Recognition of a Thalassobaculum carrier domain by an antibody Fv

A small helical protein offers an antibody a surface on which opposite charges, polar groups and exposed backbone lie close together. Covering these groups strips away their water, so a binder must supply partners that repay the cost. Such is the site on this carrier domain-containing protein from Thalassobaculum, where acidic side chains and arginines are spread over helices and the loops between them.

Target sequence: MSAERFETVCAVVAETLDVDRAEIDADTCSATLPLWDSLAHLMIINAVEKRFDIVLPRRDAYTVRNVGELAGLVDRQLATGA

Starting Fv: VH: EVQLQESGAELMKPGASVKISCKATGYNFTRSNIEWIKQRPGHSLEWIGEIVPMVNFTYYNEKVKGKVTFTADASSNTAYMQLSSLTSEDSAVYYCARAQGGLDYWGQGTTLTVSS VL: DIELTQSPATLSVTPGDSVSLSCRASQSVGYFLHWYQQKSHESPRLLIKYASTLMSGIPSRFSGSGSGTDFTLSINSVETEDFGVYFCQQTYYGPPTFGGGTKLDIK

Predicted complex (target, then binder):
Amino acid sequence: MSAERFETVCAVVAETLDVDRAEIDADTCSATLPLWDSLAHLMIINAVEKRFDIVLPRRDAYTVRNVGELAGLVDRQLATGA
Amino acid sequence: EVQLQESGAELMKPGASVKISCKATGYNFTRSNIEWIKQRPGHSLEWIGEIVPMVNFTYYNEKVKGKVTFTADASSNTAYMQLSSLTSEDSAVYYCARAQGGLDYWGQGTTLTVSS
Amino acid sequence: DIELTQSPATLSVTPGDSVSLSCRASQSVGYFLHWYQQKSHESPRLLIKYASTLMSGIPSRFSGSGSGTDFTLSINSVETEDFGVYFCQQTYYGPPTFGGGTKLDIK
Repeated sequence: MSAERFETVCAVVAETLDVDRAEIDADTCSATLPLWDSLAHLMIINAVEKRFDIVLPRRDAYTVRNVGELAGLVDRQLATGA
Repeated sequence: EVQLQESGAELMKPGASVKISCKATGYNFTRSNIEWIKQRPGHSLEWIGEIVPMVNFTYYNEKVKGKVTFTADASSNTAYMQLSSLTSEDSAVYYCARAQGGLDYWGQGTTLTVSS
Repeated sequence: DIELTQSPATLSVTPGDSVSLSCRASQSVGYFLHWYQQKSHESPRLLIKYASTLMSGIPSRFSGSGSGTDFTLSINSVETEDFGVYFCQQTYYGPPTFGGGTKLDIK
């Protein structure tokens, strides 16, 4: 996974949550950021799918644990051509 | 301090059902996934599945589909795993664990013994 | 399912020795590889997440390296409390899977 792709994912998350980019790192998740509630989670998945023109599998979208895993899912999905 | 407290050891007969509890304290229960892990004596760890309380989602290892049901009660910060139609192959220690980039906190384990 | 092969199965050492434990994945899992320690009669304990990130409270003598298919857990100067079984786990592909473990025994 490229640093550029990871940075784009972080930027999408920060933009979606309307927080400073500095608040977002690989460990950022619902447990560490109160603004990341269930609605925000769905919005983040949508924004990431739109930004990369991909569809994340439903299980992956619901179970992703933090921003680092989200970036890994994006990378995996792009590698499979979806 | 994050803690996961599981229910006590169970001795069951074949064909019965059992429900193991996992009470979470020290963090916001709905903001992390709970995963369930099986360990038979002398074997490695086997992932059973997970529950995502925030979006009310469950996912099971295909190998245990139909045997296991996960539930969660946010009002008591407790996750549950029910095993049905018990056989001797279900005898194991069962752990619940919090998933937040790896399984960072584990319950103490619940020993299930199924004897004929 | 992704198979994780850990080697050696058992490693007998004297306190003070430095050791390396191997975990090999059947296909690339990126850096989504975690290491756990399980002492006798205890729950597993997360040591290292994402191949190389040491968890808070874990002694600095533990370190992890690798990516893709080949991963290593290193312990510099083993202490008596380090004896137990070490498991690797991948979380890149569903279902998550664990290796068979490496038992670290006192010689």

All structures and binding changes here come from a model's predictions, not from laboratory measurement. Numbering is sequential along each chain. Binder residues are marked VH or VL, and each trial is compared with the parent, the best design up to that point.

In the starting model, VH meets the target around S30 to H41 and R59 to R65. VL lies over target N66 to R76 and also reaches target D27.

Trial 1. The swap VH E35I, in CDR-H1, leaves predicted binding about the same. The glutamate forms a salt bridge with target R65, which isoleucine only grazes, and the bridge from VH E50 to target R59 also disappears. These ion pairs may earn little more than they cost in lost hydration. The starting design remains the parent.

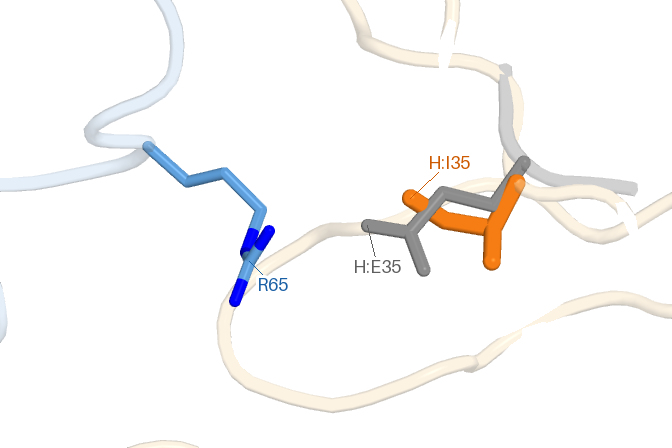
VH E35I beside target R65, with the old side chain in gray, the new one in orange and the target in blue. In every panel, a dashed line is a polar contact in that particular model; some don't hold up in repeat predictions, and the text doesn't count them.

Trial 2. VL G94F, in CDR-L3, is strongly disfavored by the calculation. The glycine makes only marginal contact with target R59, and with phenylalanine the model finds no reliable pose. A large ring may crowd this spot, or the loop may need the backbone freedom of glycine. The swap is dropped.

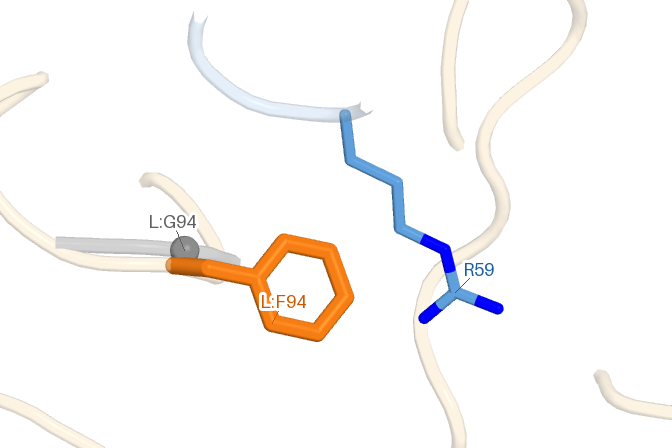
VL G94F near target R59.

Trial 3. VH R31E, in CDR-H1, is predicted to weaken binding greatly. The arginine hydrogen-bonds to target S30 and to the backbone of target S30, P34 and W36, while resting against target A31 and D37. The glutamate variant cannot be placed with confidence. A carboxylate cannot donate hydrogen bonds to backbone carbonyls, and target D37 would probably repel it. Arginine stays.

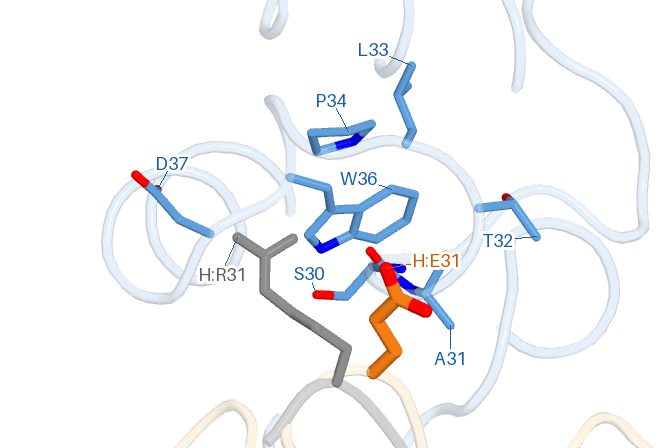
VH R31E laid onto the parent's pose, with target S30, A31, P34, W36 and D37.

Trial 4. With VL Y50R, in CDR-L2, predicted binding is much stronger. The tyrosine hydrogen-bonds to target N66 and E69. Arginine gives up those contacts for a salt bridge with target D27, already the partner of framework residue VL K49, and VH Q100 gains a backbone hydrogen bond to target N66. This acidic loop residue appears to suit a guanidinium group well. The variant becomes the parent.

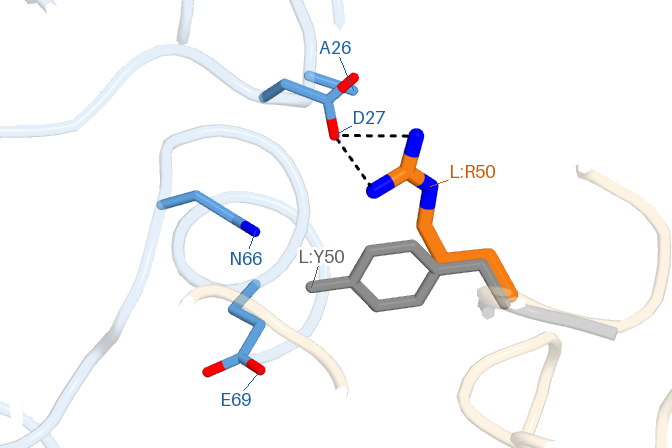
VL Y50R among target A26, D27, N66 and E69.

Trial 5. Together, VH R31E and VH V52I are heavily disfavored by the calculation. In the parent, VH R31 bonds to the target backbone and VH V52, in CDR-H2, sits against target T63. The variant has no dependable pose. Since the glutamate alone has a similar effect in trial 3, little can be learned about the isoleucine. Neither swap is kept.

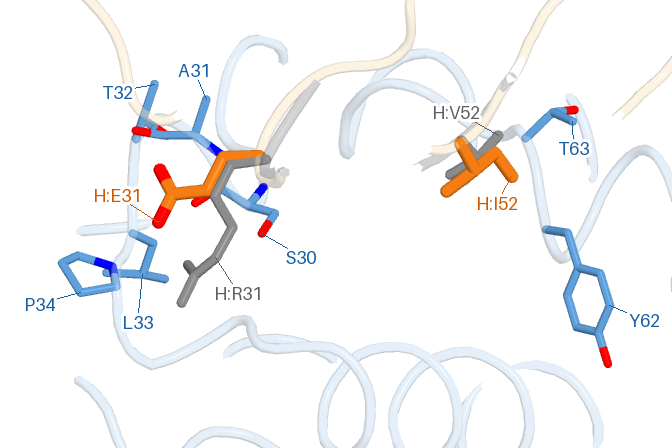
VH R31E and VH V52I laid onto the parent's pose, with target S30, A31, P34, Y62 and T63.

Trial 6. Predicted binding is far weaker with VH R31N and VL Y92F, and both are discarded. Asparagine is shorter than the arginine it replaces and lacks its charge. Phenylalanine removes the hydroxyl from a CDR-L3 tyrosine that lies against target R76 and bonds to it through the binder's backbone. No trustworthy pose emerges, and this trial cannot divide the loss between the swaps.

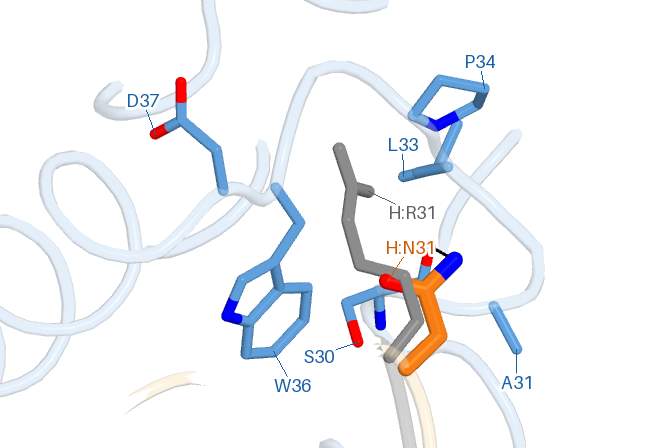
VH R31N with target S30, A31, P34, W36 and D37.

Trial 7. The pair VL Y92F and VL G94Y is predicted to weaken binding. VL F92 preserves the contacts with target R76 and adds packing on target G72. VL Y94 trades glycine's backbone hydrogen bond to target R59 for packing there and hydrogen bonds to target T63 and R65. Meanwhile, VH M54 loses contact with target D37, and VH A99 with target R65. Read alongside trial 2, this suggests that a ring at VL 94 disturbs the wider fit, although neither swap is isolated here. The parent stands.

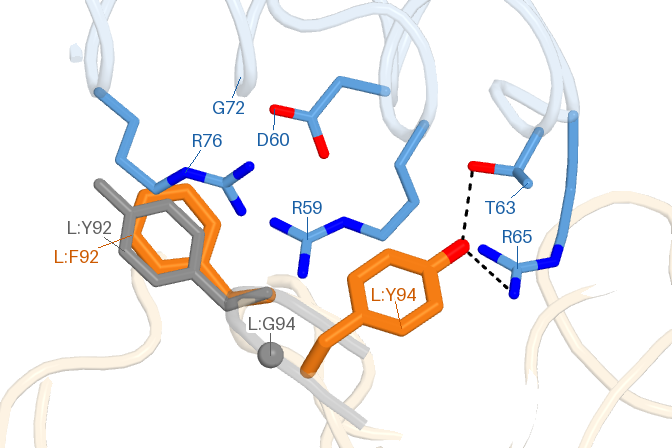
VL G94Y and VL Y92F with target R59, T63, R65, G72 and R76.

Trial 8. The calculation strongly disfavors VL R50K. Lysine keeps the charge that pairs with target D27, yet the model no longer settles on a pose. Charge alone is evidently insufficient, and the reach and broad hydrogen-bonding edge of arginine may be what matters. VL R50 is retained.

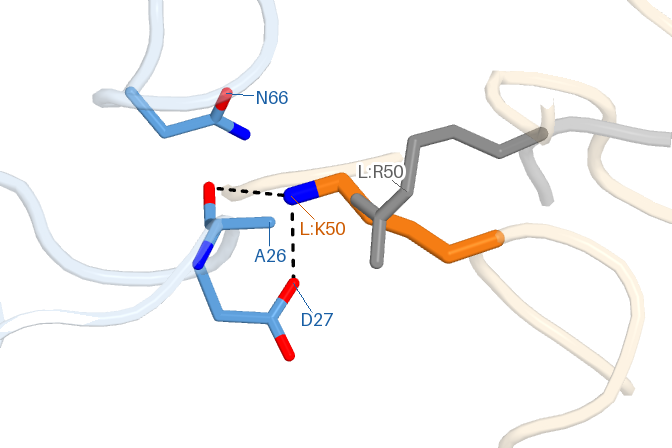
VL R50K near target A26, D27 and N66.

Trial 9. VL P96R, in CDR-L3, is predicted to strengthen binding. Proline scarcely meets target R59 and R65, whereas arginine reaches target T63 with a hydrogen bond. VL T91 now packs against target R65 and VL Y92 against target G72, though VH Q100 loses its bond to target N66. The new arginine lies close to the like charge of target R65, a repulsion that the acidic VH E35 may soften. This variant is the new parent.

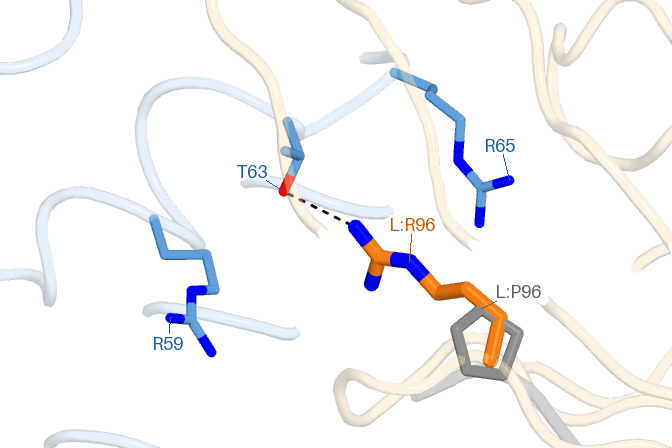
VL P96R with target R59, T63 and R65.

Trial 10. VH R31N, now alone, gives weaker predicted binding. Asparagine stays against target S30 and A31, with a bond to the former through its own backbone, but the hydrogen bonds to target P34 and W36 and the packing on target D37 are gone. VH M54 also leaves target S30. The shorter side chain seems unable to span the loop, and the swap is set aside.

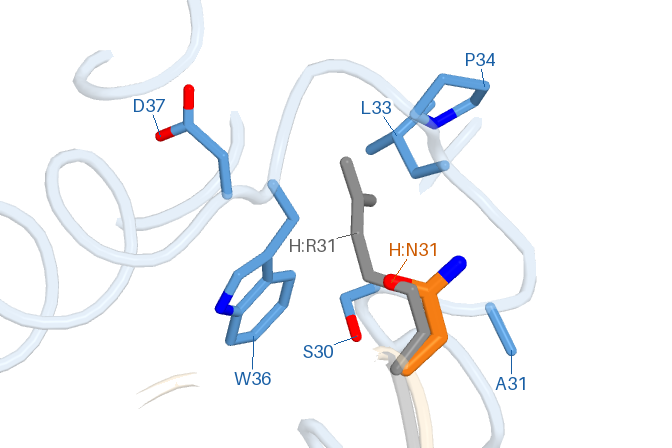
VH R31N facing target S30, A31, P34, W36 and D37.

Trial 11. Combining VH N33T with VL R96H is predicted to weaken binding sharply. Both original residues hydrogen-bond to target T63, the CDR-H1 asparagine to its backbone. Both replacements lose those bonds and merely brush target R65. Leaving target T63 without these polar partners is a plausible cause, though the share of each swap is unknown. The parent is unchanged.

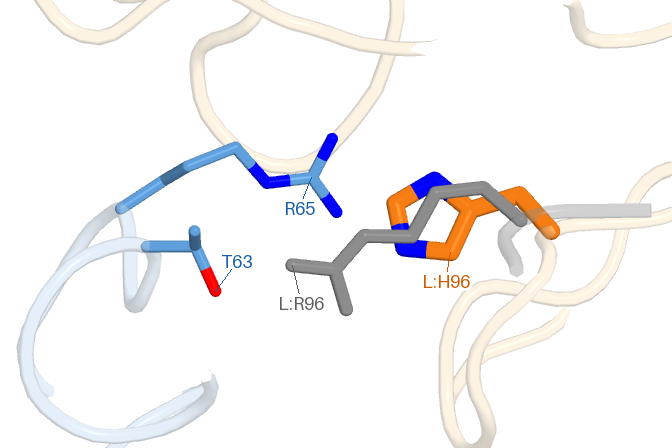
VL R96H near target T63 and R65.

Trial 12. VH Q100D with VL R96N is disfavored by a wide margin in the calculation. In CDR-H3, glutamine packs against target C29, while the shorter aspartate hardly reaches target C29 or N66. VL N96 has no lasting contact with the target, so the bond to target T63 goes, as does the packing of VL T91 on target R65. Lost reach at either position could be responsible. Neither swap carries forward.

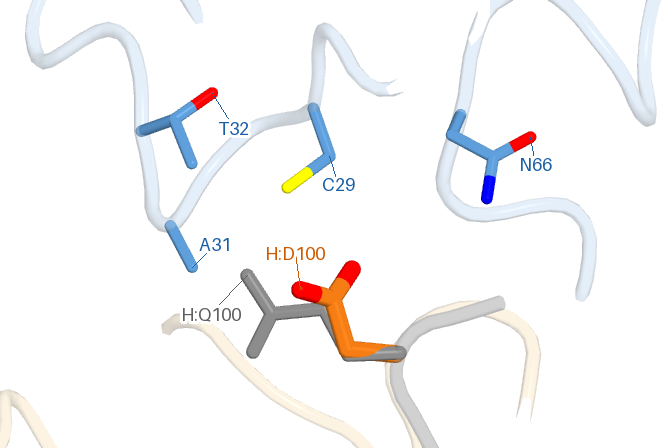
VH Q100D with target C29, A31, T32 and N66.

Trial 13. Predicted binding is essentially unchanged by VH V55A, in CDR-H2. Alanine touches target Y62 as valine does, so the extra methyl groups of valine seem to contribute little. The parent keeps valine.

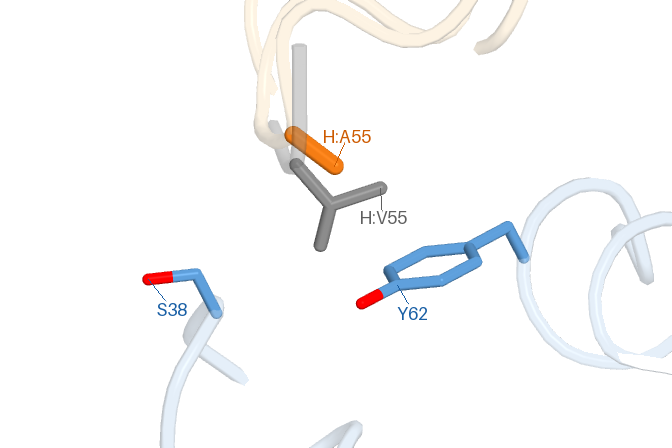
VH V55A beside target S38 and Y62.

Trial 14. VH Y59D, also in CDR-H2, makes little difference to predicted binding. Tyrosine lies against target R59 and T63, while aspartate touches only the arginine and forms a salt bridge with it. VL R96 loses its bond to target T63, and VL T91 its packing on target R65. The gain and losses may cancel, and the swap is not adopted.

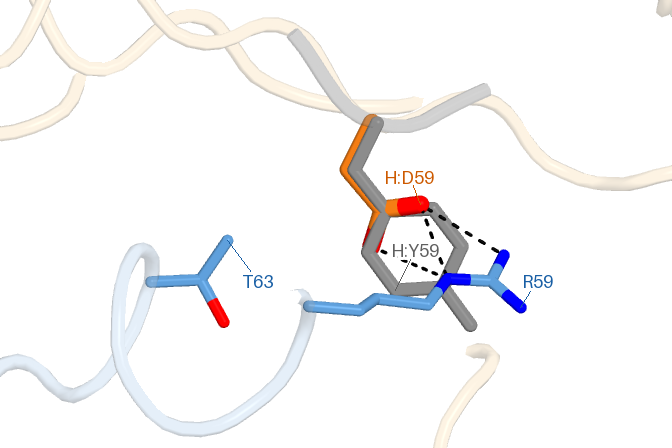
VH Y59D with target R59 and T63.

Trial 15. VH V55L together with VH G101S is favored by the calculation. Leucine extends beyond target Y62 to target S38 and H41. In CDR-H3, serine makes only glancing contact with target D27 and N66, as glycine does with target R65 and N66. VH Q100 regains its backbone bond to target N66, and VL R96 adds one to the backbone of target T63. Broader packing by leucine is a reasonable explanation, but the swaps are not tested apart. Both enter the parent.

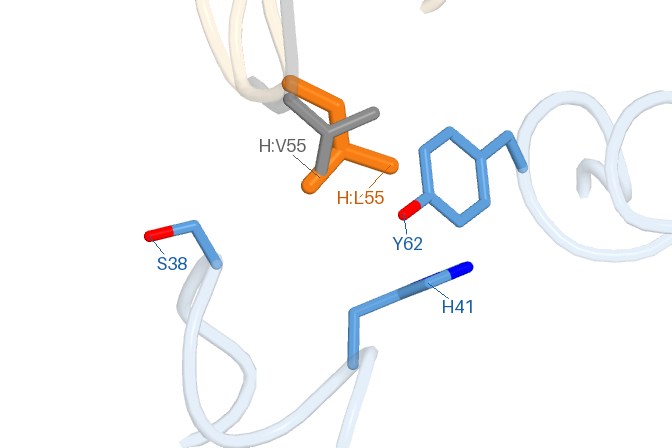
VH V55L with target S38, H41 and Y62.

Trial 16. VH S101G with VL Y92Q neither strengthens nor weakens predicted binding appreciably. The restored glycine stays at the fringe of the contact. Glutamine maintains tyrosine's contacts with target R76 and exchanges packing on target G72 for a hydrogen bond to its backbone. The bonds gained in trial 15 disappear. Unless the swaps offset each other, neither the serine nor the aromatic ring seems essential. The parent stays as it is.

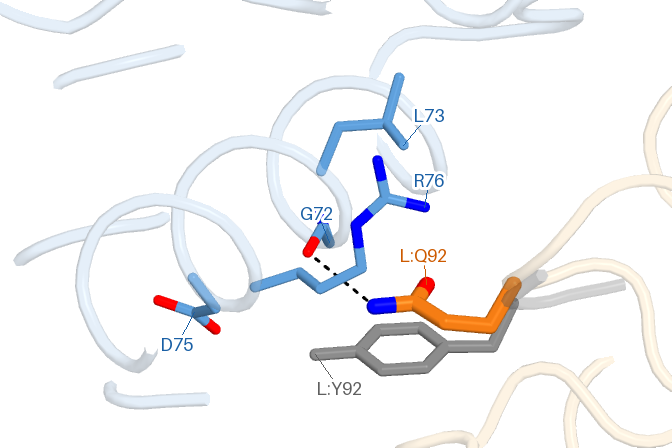
VL Y92Q with target G72, L73, D75 and R76.

Trial 17. With VH G102W, in CDR-H3, predicted binding is weaker. Glycine has no persistent target contact, while tryptophan packs against target D27. VH E50 gains a salt bridge with target R65 and VH S101 a hydrogen bond to target E69, but VL T91 loses its hold on both of those residues. The bulky indole may rearrange the middle of the interface at a net cost. It is not kept.

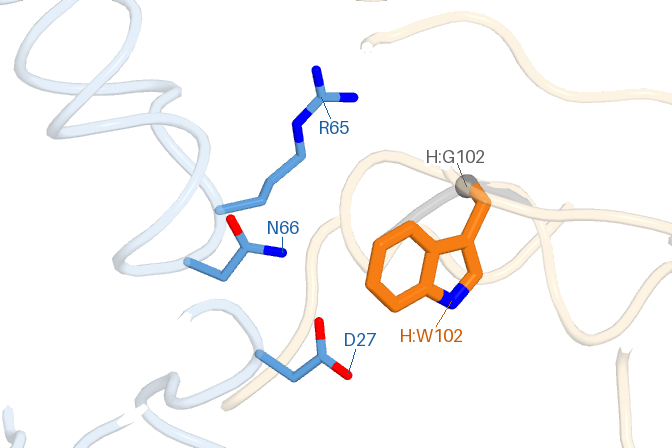
VH G102W with target D27, R65 and N66.

The best design is that of trial 15, which carries VL Y50R, VL P96R, VH V55L and VH G101S. Its interface is modelled with confidence, and its predicted binding is much stronger than that of the starting Fv.

Final Fv: VH: EVQLQESGAELMKPGASVKISCKATGYNFTRSNIEWIKQRPGHSLEWIGEIVPMLNFTYYNEKVKGKVTFTADASSNTAYMQLSSLTSEDSAVYYCARAQSGLDYWGQGTTLTVSS VL: DIELTQSPATLSVTPGDSVSLSCRASQSVGYFLHWYQQKSHESPRLLIKRASTLMSGIPSRFSGSGSGTDFTLSINSVETEDFGVYFCQQTYYGPRTFGGGTKLDIK

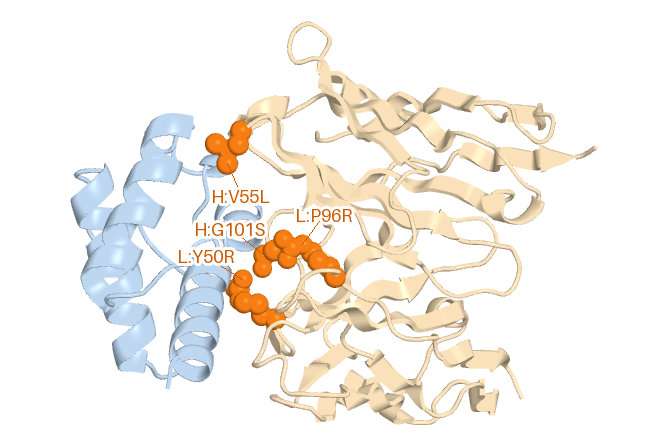
The final complex, with the target in pale blue, the binder in pale orange and the changed side chains as orange spheres.

Against this target, the predictions favor long hydrogen-bond donors, with arginine at VH 31 for the target backbone from S30 to W36, at VL 50 for target D27, and at VL 96 for target T63. The VH N33 bond to target T63 and the VH Q100 contact with target C29 also look worth preserving, although each is altered only in a paired swap.

Around these polar contacts, the favored design packs VH M54, L55 and F57 against target S38, H41 and Y62, and VL F32 against target G68 to G72. Of these positions only VH 55 is varied, and it accepts small or larger aliphatic side chains. VH 35, VH 59 and VL 92 also appear tolerant.

The predictions argue against shortening the key arginines, reversing the charge at VH 31, substituting lysine at VL 50, or placing large rings at the glycines VL 94 and VH 102. A new contact tends to be favored only when the surrounding fit survives it.